# Changes to a nanobody against a NifU C-terminal domain protein

The target was the NIF system FeS cluster assembly NifU C-terminal domain-containing protein from the Terrabacteria group.

Target sequence: MLLGMFEEPRIHRVEVSFVGTPPARRVERASGVSEVVIEGSTLRCLVCGSFQPFIEALGGHEVVDLTSVPVLSPARRTSPPVPRSGGDDDT

Starting nanobody, numbered sequentially: QVQLQESGGGLVQAGGSLRLSCAASGQTSRILVMGWFRQAPGKEREFVALIIWSIGATYYADSVQGRFTISRDNAETTVYLQMNSLKPEDTAVYYCAAGRLRYPYRDEYYDYWGQGTQVTVSS

Binding was never measured; every structure and outcome here came from a prediction model.

## Y105W

Predicted binding improved after Y105W. In CDR3, tyrosine had only grazed target E56, whereas tryptophan lay against target I55, E56 and G59, its larger ring probably covering more of the helix end. Binder R102 settled against target G60 but lost its salt bridge to E62. This mutant became the parent sequence, the best design so far and the basis for further changes.

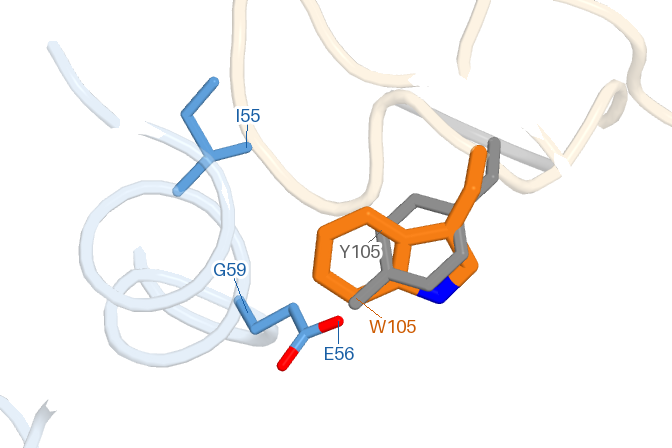
Y105W beside target I55, E56 and G59, with the old side chain gray, the new one orange and target residues blue. In every panel, a dashed line is a polar contact in that particular model; some don't hold up in repeat predictions, and the text doesn't count them.

## L32Y

The L32Y mutant seemed to bind more weakly than the parent sequence in the model. The CDR1 leucine had rested on target V63, while tyrosine merely brushed V63 and V64. Binder L101 and R102 lost their backbone hydrogen bonds to target V63 and G60, suggesting that the bulky ring disturbed CDR3.

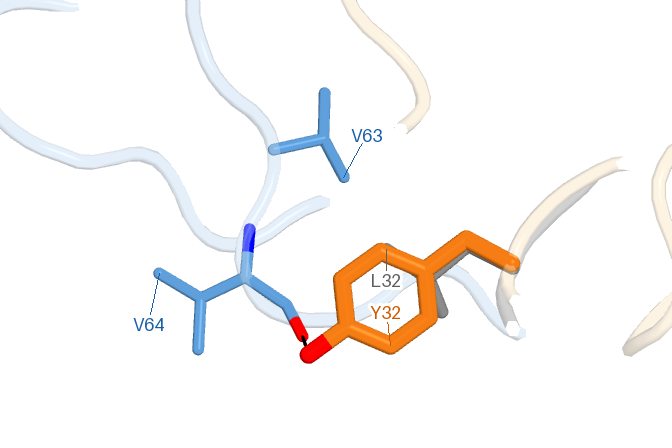
L32Y near target V63 and V64.

## L32S

With L32S, the binder was expected to bind less tightly. Serine, short and polar, kept no lasting contact with target V63, and binder R102 again lost its backbone bond to target G60. The parent sequence kept its leucine.

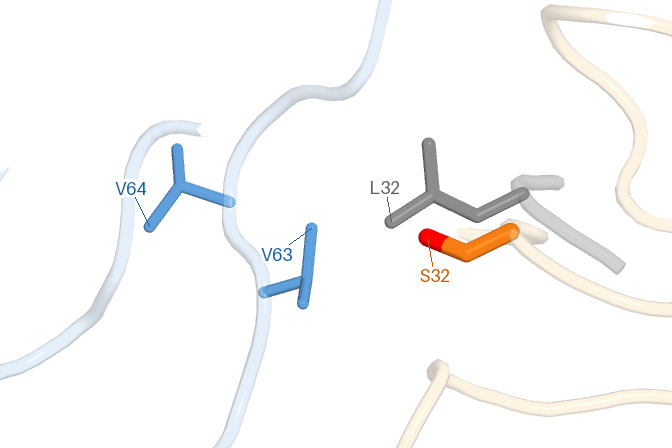
L32S near target V63 and V64.

## I55D

I55D was predicted to be strongly unfavorable. This CDR2 isoleucine had nestled against target F51, L66, T67 and S68; with aspartate, the model could not place the binder reliably. Burying a charge beside phenylalanine and leucine was probably too costly.

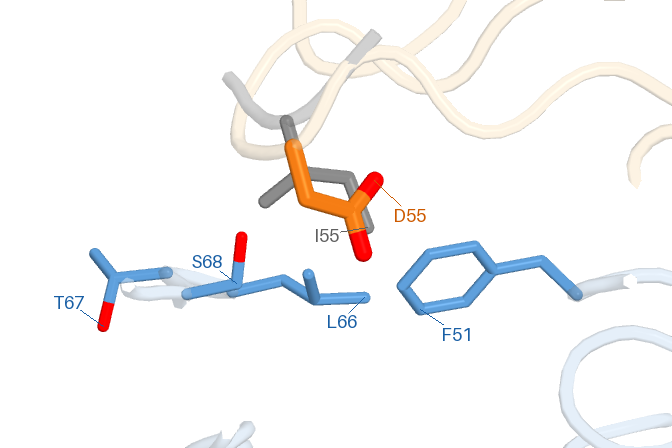
I55D overlaid on the parent complex, near target F51, L66, T67 and S68.

## Y103N/W105N

The modelled grip of Y103N/W105N loosened sharply, leaving no dependable binding arrangement. In CDR3, Y103 had covered target G59 and G60, and W105 the adjoining helix end. Small amides presumably could not replace that surface, though neither change could be blamed individually.

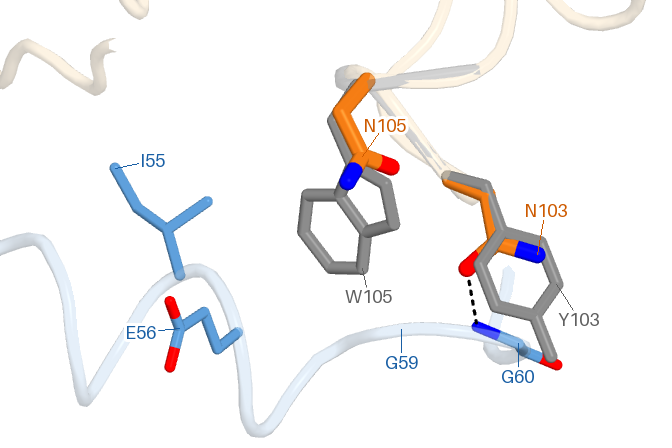
Y103N/W105N near target I55, E56, G59 and G60.

## I55V

Computed binding fell after I55V. Valine still met target L66 and S68 but no longer reached F51 or T67. Being hydrophobic was apparently not enough, and isoleucine's extra carbon mattered.

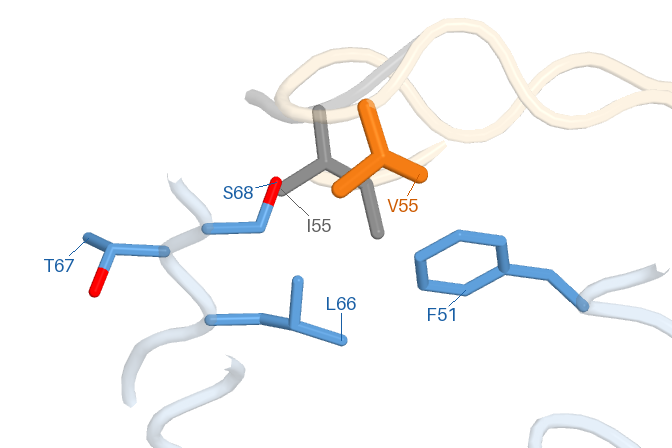
I55V near target F51, L66, T67 and S68.

## L32G

Predicted binding strength for L32G was below that of the parent sequence. Glycine offered target V63 no side chain, and binder I52 lost contact with target L66. Alongside the tyrosine and serine mutants, this suggested a need for a medium-sized hydrophobic group.

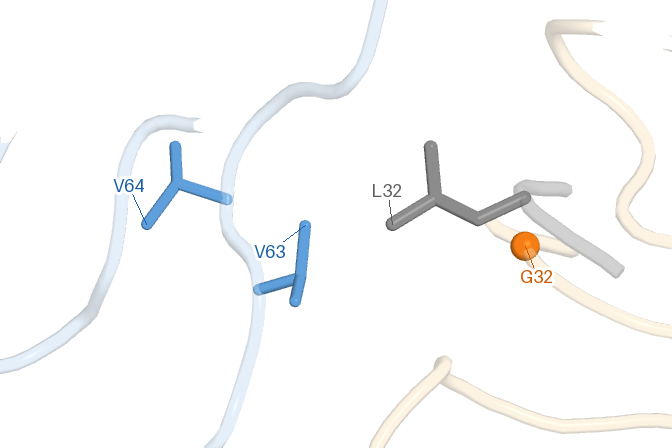
L32G near target V63 and V64.

## R102K

With R102K, tighter binding was expected. Like arginine, this CDR3 lysine lay against target G60 and E62 and bonded to G60 through its backbone, while binder R100 lost its salt bridge to target E62. These contacts did not explain the gain. The mutant became the parent sequence.

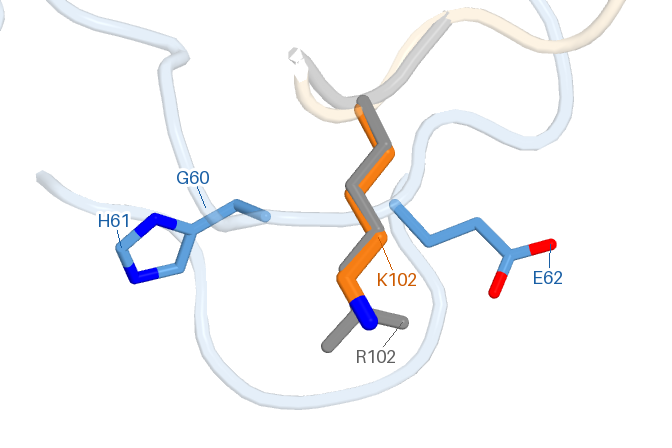
R102K near target G60, H61 and E62.

## I52T/L101K

The model rated I52T/L101K as highly unfavorable and found no trustworthy placement. Binder I52, in CDR2, had touched target I55 and L66, while L101, in CDR3, had leaned on target V63 and bonded to its backbone. Both changes brought polar groups to hydrophobic surfaces, so either could have been responsible.

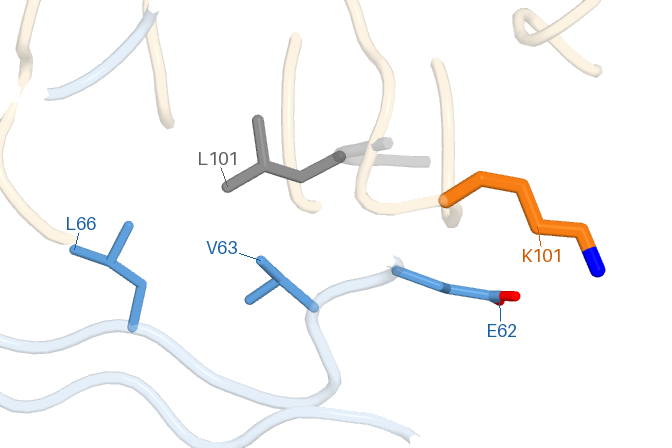
L101K overlaid on the parent complex, near target E62, V63 and L66.

## I52F/Y59F

The predicted grip of I52F/Y59F loosened greatly, and the binder's position became uncertain. In CDR2, Y59 had lain along target Q52, I55 and E56, hydrogen-bonding to E56. Phenylalanine lacked the hydroxyl for that bond, and a ring at binder position 52 may have crowded target I55 and L66. The effects could not be separated.

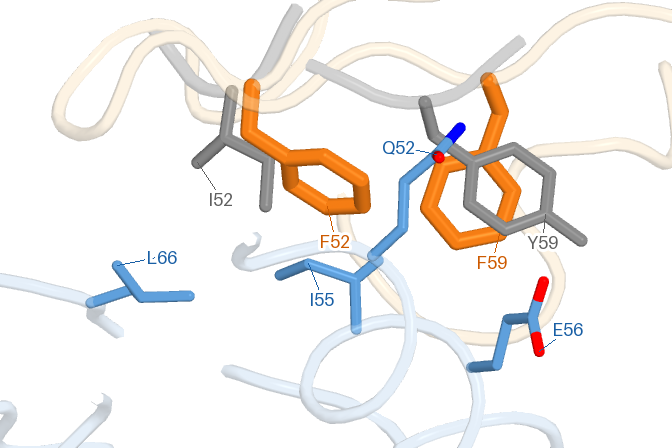
I52F/Y59F near target Q52, I55, E56 and L66.

## Y103L

Predicted binding was essentially unchanged after Y103L. Leucine covered target G59 and G60 as tyrosine had, so an aromatic ring seemed unnecessary there. The parent sequence stayed as it was.

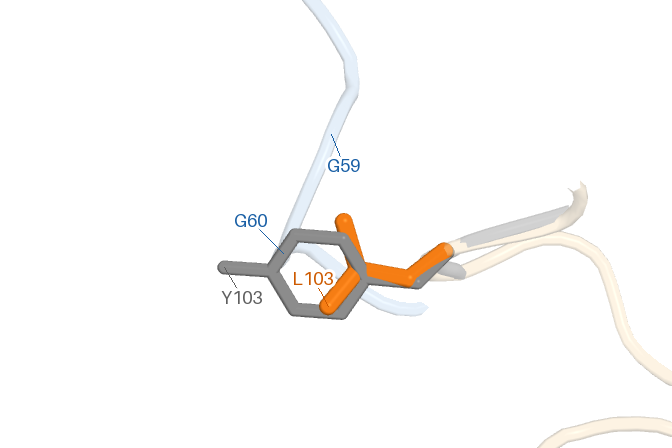
Y103L near target G59 and G60.

## I55P/T58S

Modelled binding strength for I55P/T58S was far below that of the parent sequence, with no credible complex. Binder T58, also in CDR2, had only skimmed target Q52 and I55. Proline was the likelier culprit, removing isoleucine's reach toward target F51 and constraining the loop, but it was not tested alone.

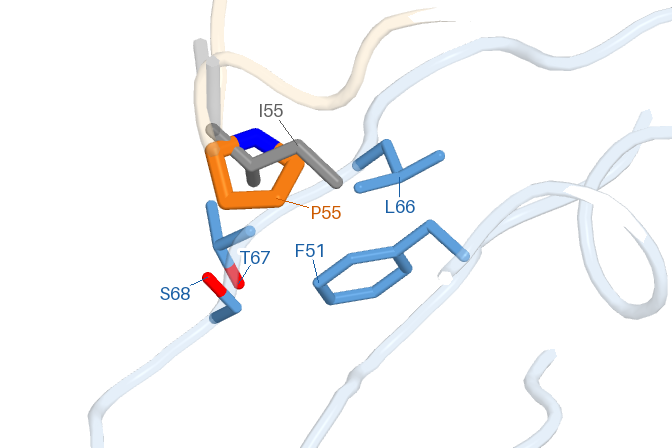
I55P overlaid on the parent complex, near target F51, L66, T67 and S68.

## I55T

With I55T, the binder was expected to bind much less tightly. Threonine retained target L66, T67 and S68 but lost F51. It resembles valine in shape yet cost more, which suggested that its hydroxyl suited this hydrophobic site poorly.

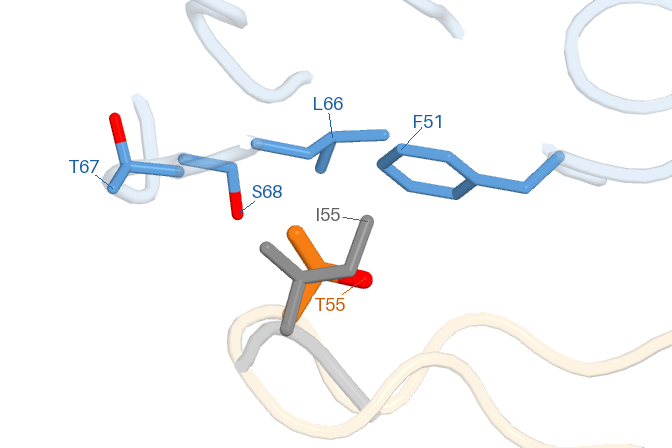
I55T near target F51, L66, T67 and S68.

## W53L/S54K

W53L/S54K, in CDR2, was computed to be favorable. Serine had hydrogen-bonded to the backbone of target L66; lysine instead formed a salt bridge with target D65. Binder L32 also renewed its contact with target V63. Neither residue at binder position 53 steadily touched the target, making the charge pair a plausible but unproven explanation. Both changes entered the parent sequence.

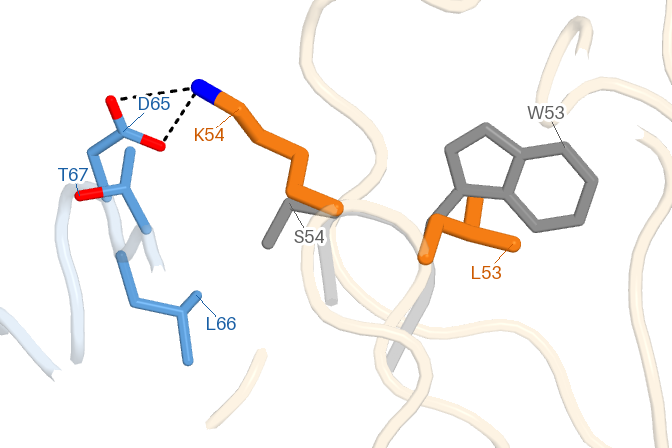
W53L/S54K near target D65, L66 and T67.

## Y103D

The predicted grip of Y103D tightened. Where tyrosine had rested on target G59 and G60, aspartate hydrogen-bonded to the G60 backbone. Binder K102 lost both its bond and its packing with that glycine. Glycine leaves the backbone exposed, which may have favored a short polar partner. This mutant became the parent sequence.

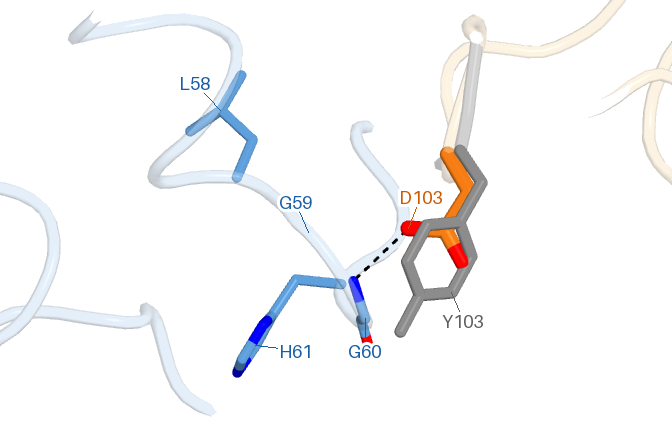
Y103D near target L58, G59, G60 and H61.

## D103K/P104V

Computed binding dropped steeply after D103K/P104V. Lysine gave up aspartate's hydrogen bond and hardly reached target G60, and binder L101 slipped off target L66. Binder position 104 made no lasting contact either way, but removing proline could have relaxed CDR3, so either change may have contributed.

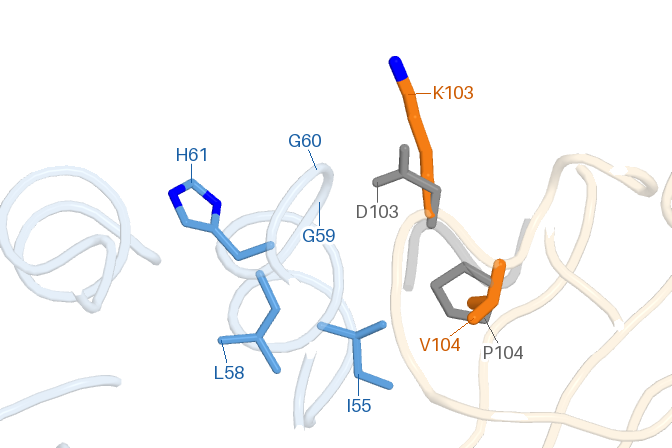
D103K/P104V near target I55, L58, G59, G60 and H61.

## L101N

The L101N mutant seemed far weaker than the parent sequence in the predictions. Asparagine preserved the backbone bond and contact with target V63 but lost leucine's contact with target L66. The backbone pairing apparently needed a hydrophobic side chain alongside it.

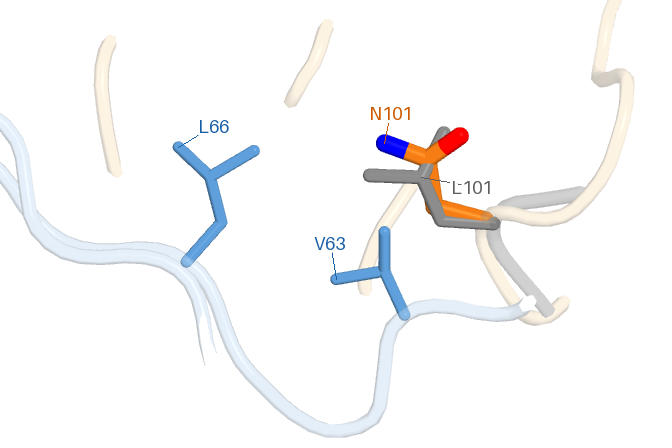
L101N near target V63 and L66.

## I55H

With I55H, much weaker binding was expected. Histidine kept target F51 and S68, added H12 and hydrogen-bonded to S68, but left L66 and T67. Binder Y60 lost its backbone bond to target Q52, L101 lost target L66, and W105 lost target G59. The ring probably fitted poorly and shifted the wider interface.

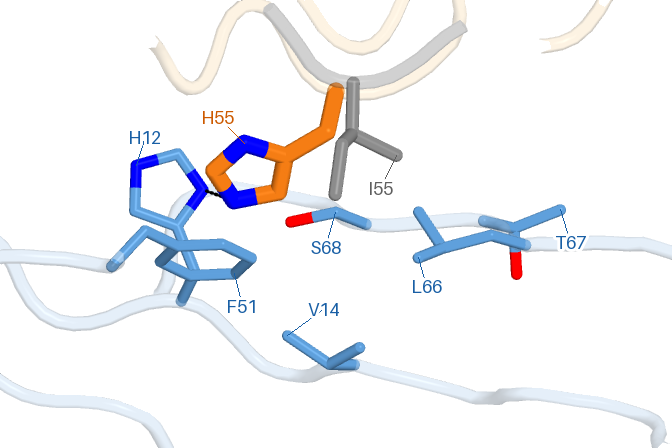
I55H near target H12, V14, F51, L66, T67 and S68.

## The final design

The best design carried W53L/S54K/R102K/Y103D/Y105W. It was predicted to bind far better than the starting nanobody, and its interface was modelled with confidence.

Final sequence: QVQLQESGGGLVQAGGSLRLSCAASGQTSRILVMGWFRQAPGKEREFVALIILKIGATYYADSVQGRFTISRDNAETTVYLQMNSLKPEDTAVYYCAAGRLKDPWRDEYYDYWGQGTQVTVSS

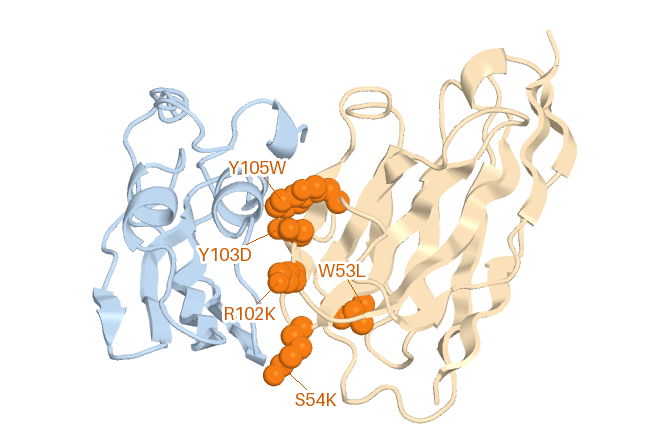
The final complex, with the target pale blue, the binder pale orange and side chains differing from the start as orange spheres.

## What the predictions favored

The predictions favored closely fitted hydrophobic side chains over target F51, I55, V63 and L66. Binder position 55 needed isoleucine, outperforming every smaller, polar or charged replacement tried. Leucine suited binder position 32, against target V63, and position 101, against V63 and L66. Tryptophan at binder position 105 covered the helix end. Binder I52 and Y59 also lined the interface, although they were changed only in pairs.

Around this core, the model favored binder D103 bonding to the target G60 backbone, K102 beside target E62, and K54, introduced with L53, pairing with target D65. The backbone bond from binder L101 to target V63 and the hydrogen bond from binder Y59 to target E56 both remained in the final design.

The changes to avoid were those that shrank, enlarged or added polarity to binder positions 32 and 55, or made position 101 polar. A new hydrogen bond did not make up for disrupted packing in that core.